The binder covered a patch of a bacterial TonB-dependent receptor plug domain-containing protein where strands, short helical segments and loops met. Nonpolar side chains made up much of this surface, with acidic and basic ones around them.

The target sequence was: MSDLRRLAIAGCLVAVACGPAPRTAEPTPSRRVLLEHEIRGAQVATAYQIVARLRPEWLRRRGRASVRDPTAGAVVVYLDGMRQGGVRALDAIVAETVREMEYLSGQEATTRFGTGHGGGVILVRLR

The starting design, a minibinder of 63 residues, was: NELIELIELFRPRLNALARRLTRRIRRRRPRASRRIIKRIHYATIRLNYIAIQLKDEIEELEQ

This is the structural model for those sequences.
């Protein structure tokens, strides 16, 4: 008699404990993505200042500059899929208009965009 | 440097104009304005980048 009630209670507790996997709309923050709420919270004027405050490591040069190509190893900026240039392009983008930013390593950037991206890419998406 | 100061005065005025234009356009066509507003943002960003490049060239010449 009491065994059935205990089995029913245990089954309910197991179902509650096994609730839906924690899968949020916001991914677990990696240092490679800046989400809109993080960007708004920085309260700065430009996309450059967003990165400088929240992800300063994205601005570091990776790889050697060379005499033949002084931009070698520098990060390239893309805006909604359009190439903008070096990190100075981030100063041209008003922070208020930015929805999301993402960093691609030199390897990932080269796979996606080809040669000349060994220093990595910063992707900017507008609202 | 007077030229650099002029460029620094230009950018906030450009950005303020873009805000006023997008607000006026949104008020006129609230449902259809998103594409036009995005094009204004892209143009504004391009003009800001040209201003930044010009400032950098002036600073390079003055070293």
């Amino acid at each position: 008699m009491s065994d059935l009630r205990r089995l029913a209670i245990a089954g309910c507790l197991v179902a509650v404990a096994c609730g839906p996997a924690p899968r949020t709309a916001e991914p677990t923050p990696s240092r490679r993505v800046l989400l809109e709420h993080e960007i708004r919270g920085a309260q700065v004027a430009t996309a450059y200042q967003i990165v400088a405050r929240l992800r300063p490591e994205w601005l570091r040069r990776r790889g050697r500059a060379s005499v033949r190509d002084p931009t070698a190893g520098a990060v390239v900026v893309y805006l909604d899929g359009m190439r903008q240039g070096g990190v100075r392009a981030l100063d041209a983008i008003v922070a208020e208009t930015v929805r999301e930013m993402e960093y691609l390593s030199g390897q990932e950037a080269t796979t996606r965009f080809g040669t000349g991206h060994g220093g990595g890419v910063i992707l900017v998406r507008l609202r | 440097n007077e030229l650099i100061e002029l460029i620094e005065l230009f950018r906030p005025r450009l950005n303020a104009l873009a805000r006023r234009l997008t607000r006026r356009i949104r008020r006129r066509r609230p449902r259809a304005s998103r594409r036009i507003i995005k094009r204004i943002h892209y143009a504004t960003i391009r003009l800001n980048y040209i201003a930044i490049q010009l400032k950098d060239e002036i600073e390079e010449l003055e070293q």

All structures and binding effects described here were computed, and none was measured.

Most of the starting interface came from the binder's second helix. Its Tyr42 and Ile45 lay against target Leu79 and Leu126, its Asn48, Tyr49 and Ile52 covered the target's helical stretch from Arg88 to Ala92, and its Asp56 paired with target Arg88. In each round a script made an edit to the best design so far, called the working design.

The first round changed binder isoleucine 52 to valine, and what this did, in the prediction, was reduce binding sharply. Ile52 had rested against target Asp91 and Ala92, whereas the variant could not be placed reliably on the target. Valine keeps the branched shape of isoleucine but is a carbon shorter, which suggested that reach mattered here. The edit was discarded.

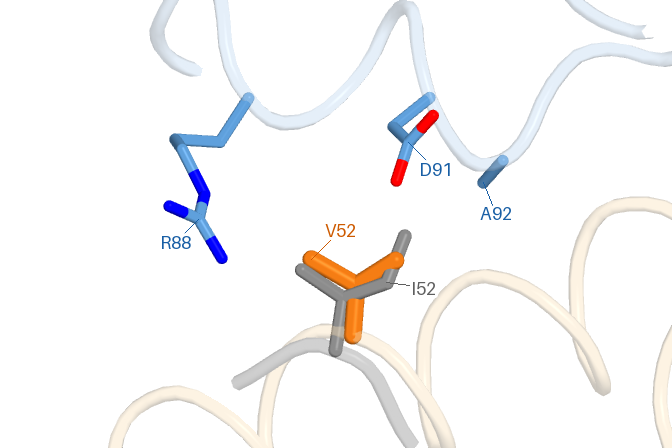
Isoleucine 52 to valine, with the old side chain in gray, the new one in orange, and target Arg88, Asp91 and Ala92 in blue. Only one of the repeated predictions is pictured each time, with dashes for its possible hydrogen bonds; the text follows the consensus of the predictions, so the two can differ.

The next round changed isoleucine 52 to tyrosine, which on this prediction would make binding much weaker. No dependable bound arrangement emerged to replace the contacts with target Asp91 and Ala92. With both a smaller and a larger residue disfavored, the site appeared to require a close fit, and Ile52 stayed.

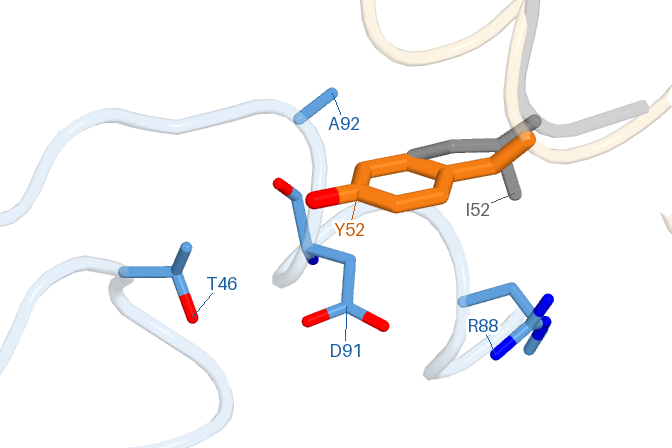
Isoleucine 52 to tyrosine, laid onto the earlier design's pose, with target Thr46, Arg88, Asp91 and Ala92.

The binder with lysine 55 to tyrosine was predicted to underperform the working design by a wide margin. Lys55, on the second helix, sat near the like charge of target Arg88, so removing it might have been expected to help. Instead the binder's placement became uncertain, a result the contacts did not explain, and the lysine was retained.

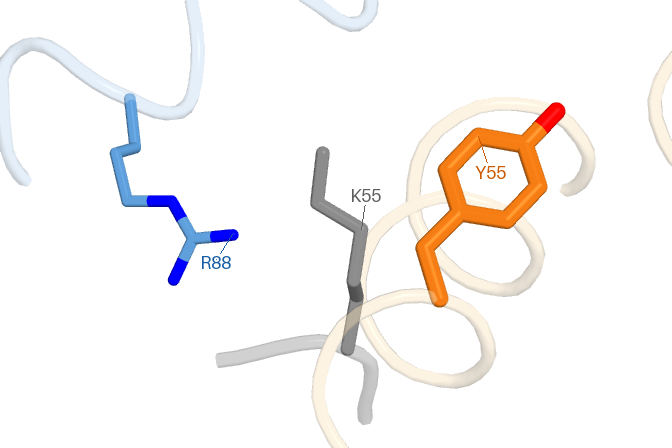
Lysine 55 to tyrosine, beside target Arg88.

Modelled against the target, the variant with isoleucine 45 to methionine showed a large loss in affinity. Ile45 had nestled among target Leu79, Ala92, Ile93 and Leu126, while the variant had no well-defined binding mode. Methionine is also nonpolar, but it is unbranched and flexible, so this cluster probably depended on the compact shape of isoleucine. The edit was rejected.

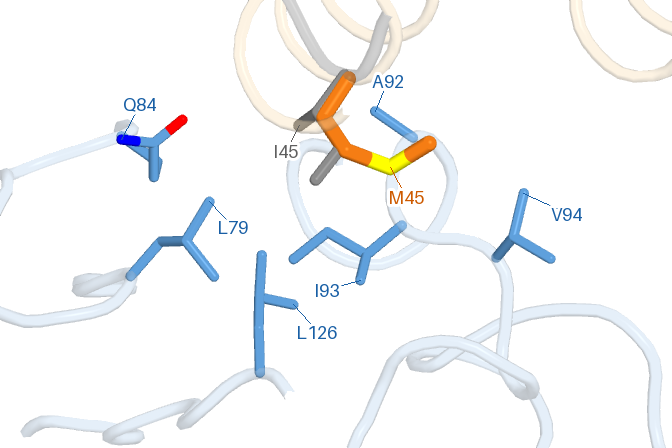
Isoleucine 45 to methionine, laid onto the earlier design's pose, among target residues including Leu79, Ala92, Ile93 and Leu126.

The computed effect of changing histidine 41 to valine was to cut binding severely. His41, on the second helix, had leaned on target Thr97, and with valine the complex was too uncertain to interpret. A short nonpolar side chain may have lacked the reach or polarity for this spot, and the edit was dropped.

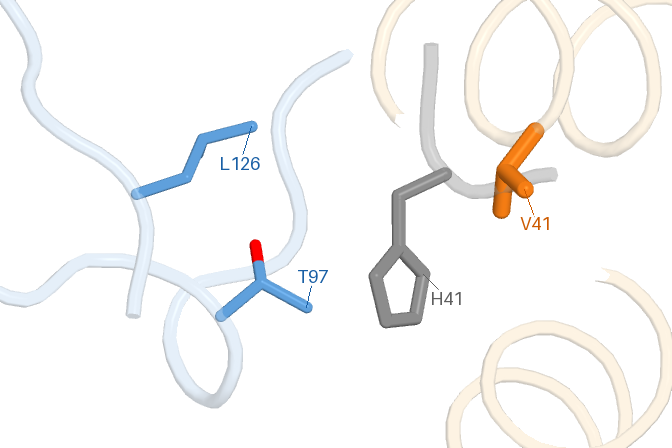
Histidine 41 to valine, with target Thr97 and Leu126.

Changing asparagine 15 to isoleucine would, by the next prediction, make binding far weaker. Asn15, on the binder's first helix, only grazed target Val94. Although isoleucine might seem a natural partner for valine, the variant found no settled position on the target. Lost polarity or branching close to the backbone could have been responsible, and the working design was left unchanged.

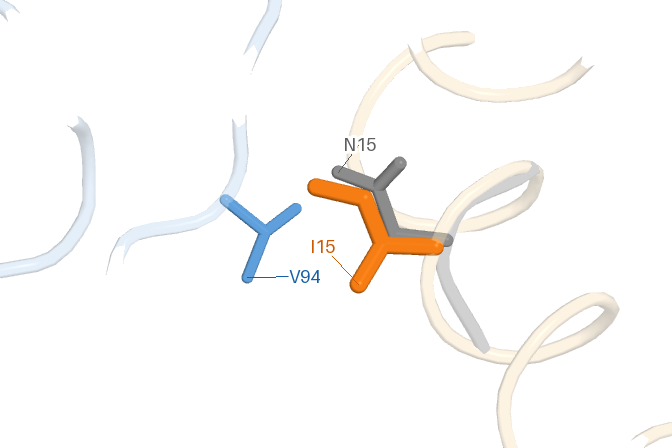
Asparagine 15 to isoleucine, laid onto the earlier design's pose, near target Val94.

With tyrosine 42 to aspartate, the binder fell far short of the working design in predicted binding. Tyr42 had lain against target Leu79, Asp80, Met82 and Leu126 and hydrogen bonded to that same Asp80. The variant gave no trustworthy complex and was set aside, plausibly because aspartate removed the ring while bringing a negative charge toward an acidic residue.

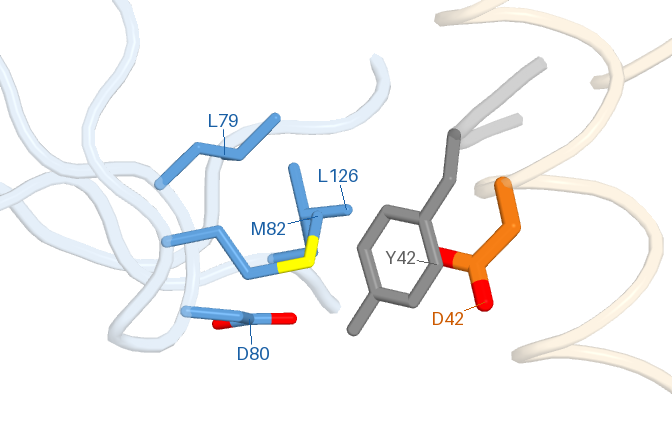
Tyrosine 42 to aspartate, with target Leu79, Asp80, Met82 and Leu126.

The variant with tyrosine 42 to alanine registered a large loss in computed affinity and was not kept. Its position on the target was again unresolved. Since alanine carries no charge, repulsion from target Asp80 could not account for both results, and the likelier common cause was loss of the tyrosine's broad packing and hydrogen bond.

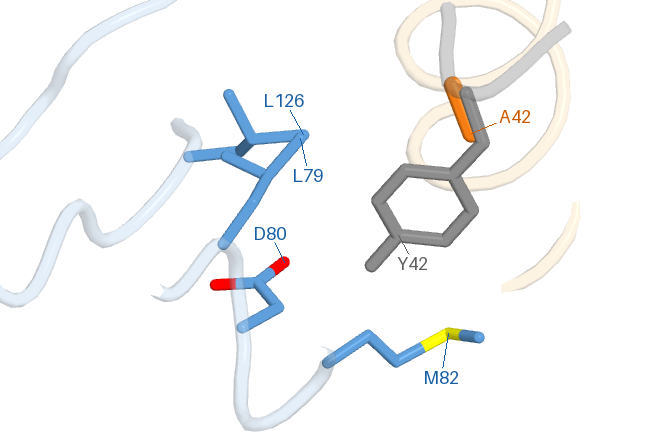
Tyrosine 42 to alanine, with target Leu79, Asp80, Met82 and Leu126.

What changing leucine 61 to glutamate did was boost predicted binding. The position lay near the end of the second helix, and neither residue made steady contact with the target, so the contacts offered no explanation. Glutamate generally suits an exposed helix surface, and any benefit may have been indirect. Glu61 entered the working design.

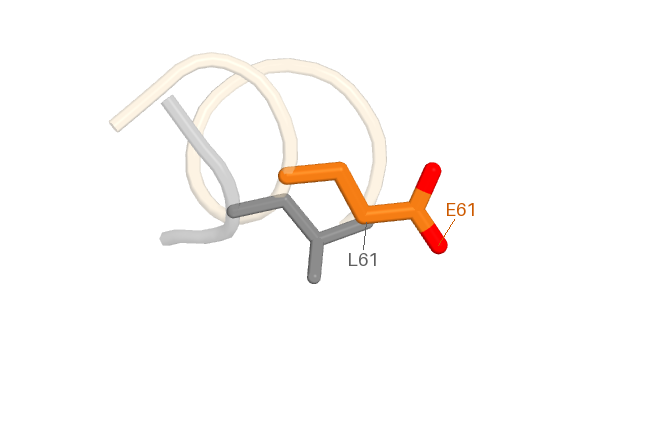
Leucine 61 to glutamate, with no target residue close enough to be drawn.

Isoleucine 52 to valine was then tried on this new background, where the prediction was that it would make binding much weaker. As before, defined packing on target Asp91 and Ala92 gave way to an uncertain complex. Glu61 evidently did not compensate for the shorter side chain, and Ile52 was kept.

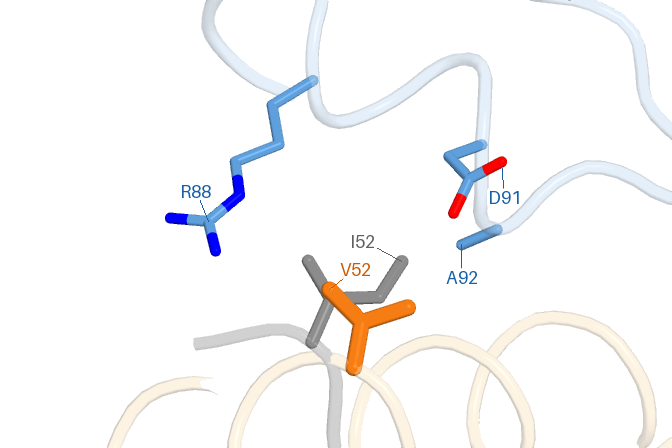
Isoleucine 52 to valine in the Glu61 binder, with target Arg88, Asp91 and Ala92.

The binder with aspartate 56 to glutamate underperformed the working design in modelled binding. Glu56 preserved the salt bridge to target Arg88 and also packed against it, but binder Tyr49 lost its own contact with that arginine. The longer acid may have drawn the arginine away from the aromatic ring, so that conserving the charge was not enough. Asp56 remained.

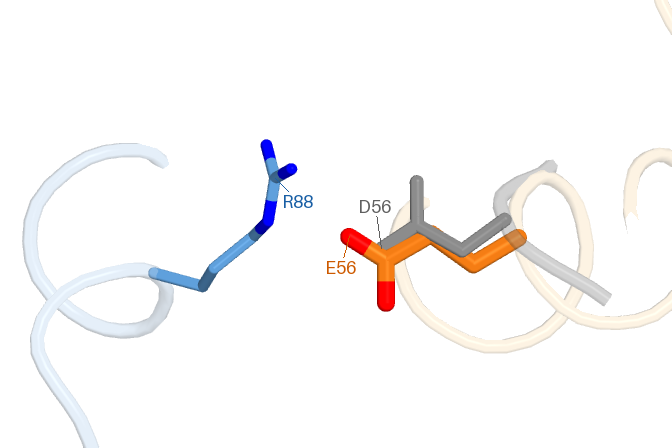
Aspartate 56 to glutamate, beside target Arg88.

Assessed against the target, lysine 38 to glycine gave a large predicted loss in affinity. Lys38, on the second helix, had formed a salt bridge with target Asp80, and without it the binder could not be located with confidence. Glycine both removes the charge and tends to loosen helices, and either could have contributed. The edit was discarded.

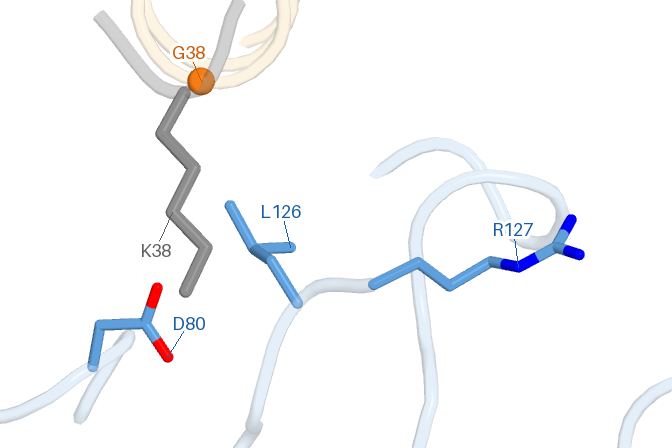
Lysine 38 to glycine, with target Asp80, Leu126 and Arg127.

The modelled effect of asparagine 15 to glutamine was to strengthen binding. Asn15 by now packed against target Val94, and Gln15 did likewise. Elsewhere, binder Asn48 gained a hydrogen bond to the backbone of target Ala92, binder Arg11 lost one to the backbone of target Asp91, and binder Lys55 was again near target Arg88. Glutamine, polar and unbranched near the backbone where isoleucine was neither, may have let the helices settle differently. It was carried forward with Glu61.

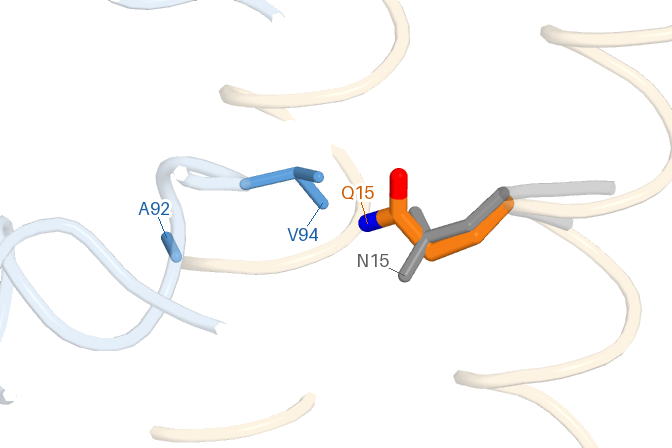
Asparagine 15 to glutamine, with target Ala92 and Val94.

The following round returned to isoleucine 52 to valine, which on this prediction would leave binding far weaker. Ile52 still met target Asp91 and Ala92, and the valine variant still lacked a reliable bound structure. The new hydrogen bond nearby apparently did not make up for the lost reach, so the isoleucine stayed.

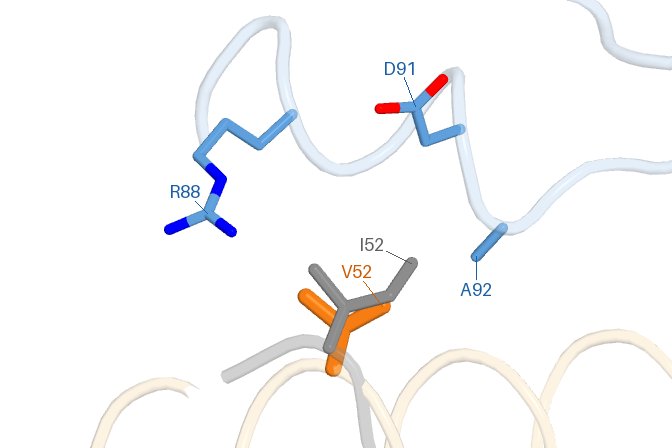
Isoleucine 52 to valine in the Gln15 binder, with target Arg88, Asp91 and Ala92.

The binder with histidine 41 to arginine was predicted to outbind the working design. Arg41 kept the histidine's contact with target Thr97, extended to target Leu126, and hydrogen bonded to the backbone of target Arg127. Its long stem and positively charged, hydrogen-donating tip seemed to supply what valine could not. Arg41 joined Gln15 and Glu61 in the working design.

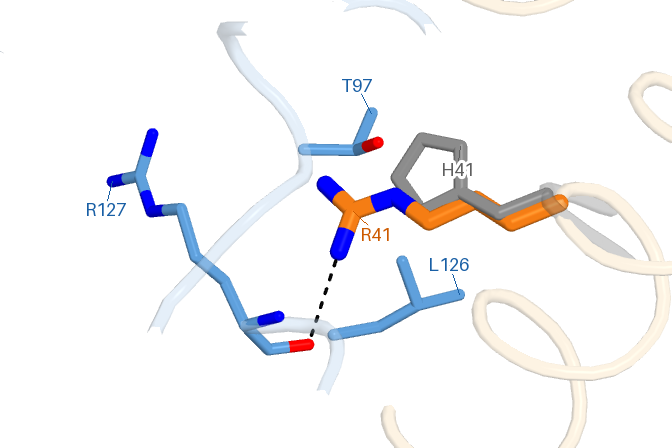
Histidine 41 to arginine, with target Thr97, Leu126 and Arg127.

The variant with arginine 41 to aspartate showed a steep loss in computed affinity. Asp41 scarcely reached target Thr97 and Leu126, the hydrogen bond to target Arg127 disappeared, and binder Lys38 no longer packed against target Leu126. Together with the valine result, this pointed to a need for length and hydrogen bond donation, and Arg41 was retained.

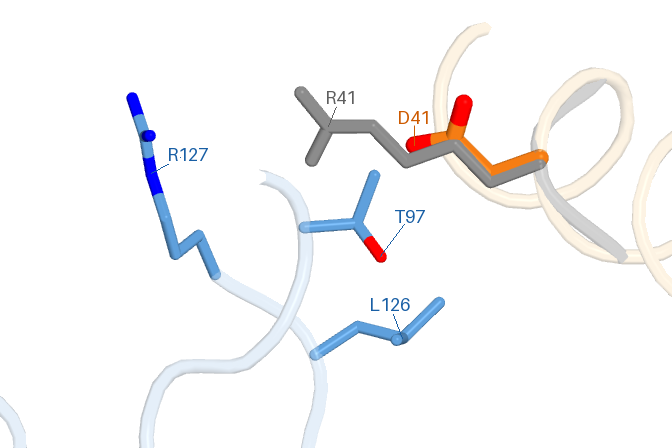
Arginine 41 to aspartate, with target Thr97, Leu126 and Arg127.

What asparagine 48 to tyrosine did was greatly reduce predicted binding. Asn48 had sat against target Ala92 and hydrogen bonded to its backbone, whereas the variant had no clear placement. A small amide so close to the target's main chain probably left little room for a ring, and the edit was rejected.

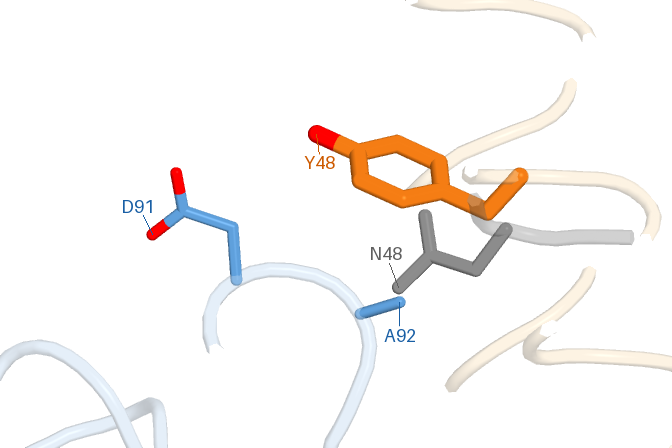
Asparagine 48 to tyrosine, with target Asp91 and Ala92.

Changing asparagine 48 to tryptophan would, as modelled, make binding much weaker. The close approach to target Ala92 again gave way to a poorly defined complex. Tryptophan and tyrosine can both donate hydrogen bonds, so bulk and geometry were the more likely obstacles. Asn48 was kept.

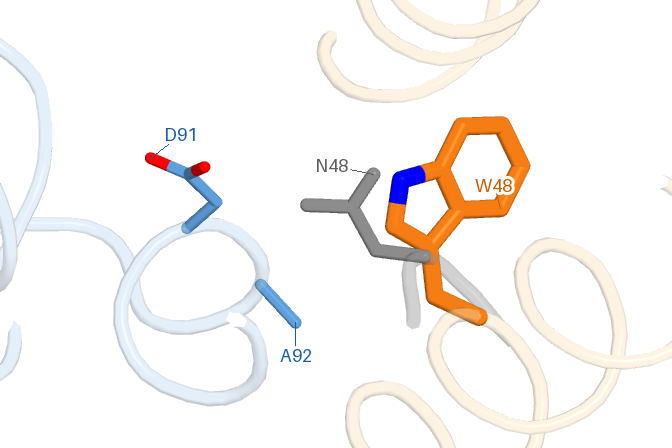
Asparagine 48 to tryptophan, with target Asp91 and Ala92.

With isoleucine 52 to valine, now alongside Arg41, the binder trailed the working design by far in predicted binding. This time the contacts could be read. Ile52 had spanned target Arg88, Asp91 and Ala92, but Val52 reached only the arginine. Binder Arg11 regained its hydrogen bond to the backbone of target Asp91, while binder Lys38 lost contact with target Leu126. This supported the inference that valine was too short, and the edit was dropped.

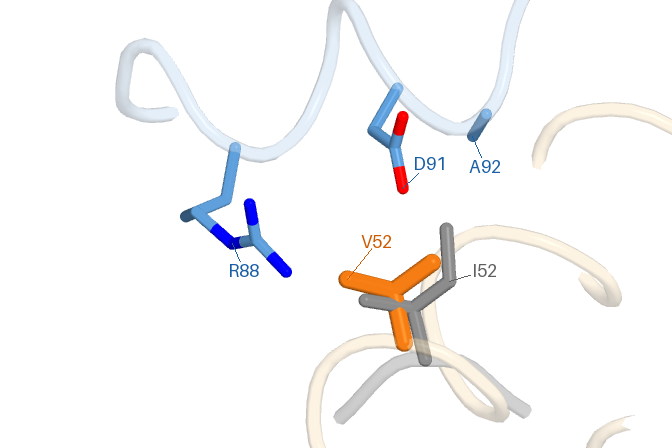
Isoleucine 52 to valine in the Arg41 binder, with target Arg88, Asp91 and Ala92.

The best design overall thus combined leucine 61 to glutamate, asparagine 15 to glutamine and histidine 41 to arginine. It was predicted to bind far better than the starting design, and its interface was modelled with confidence.

Its sequence was: NELIELIELFRPRLQALARRLTRRIRRRRPRASRRIIKRIRYATIRLNYIAIQLKDEIEEEEQ

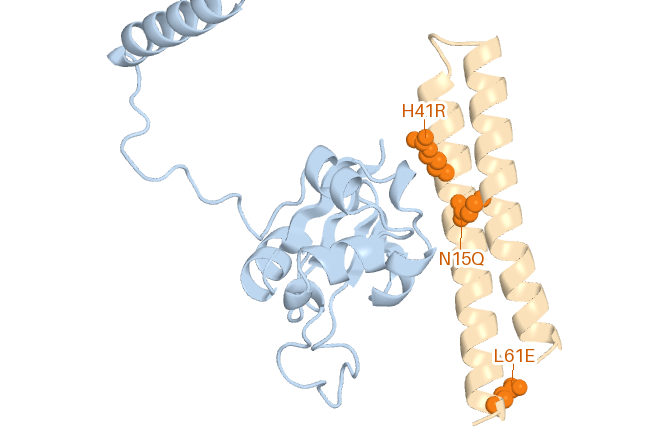
The whole final complex, with the target in pale blue, the binder in pale orange, and the side chains that differ from the start as orange spheres.

Overall, the predictions favored a helix with closely fitted side chains: an aromatic tyrosine at binder position 42 over target Leu79, Met82 and Leu126, isoleucine at 45 in the adjoining nonpolar cluster, a small amide at 48 against the backbone of target Ala92, and isoleucine at 52 reaching target Asp91 and Ala92. Around these they favored polar residues of suitable length, namely binder Lys38 for target Asp80, Asp56 for target Arg88, Arg41 for the backbone of target Arg127, and Gln15 beside target Val94. Binder Tyr49 also packed on the target's helical stretch, and binder Arg19 formed a salt bridge with target Glu96, although neither was tested by an edit. Glutamate at 61 and lysine at 55 were preferred for reasons the contacts did not reveal. The changes to avoid, on these predictions, were short side chains at 38, 41 and 42, large rings at 48 and 52, isoleucine at 15, and even the seemingly conservative methionine at 45, valine at 52 and glutamate at 56.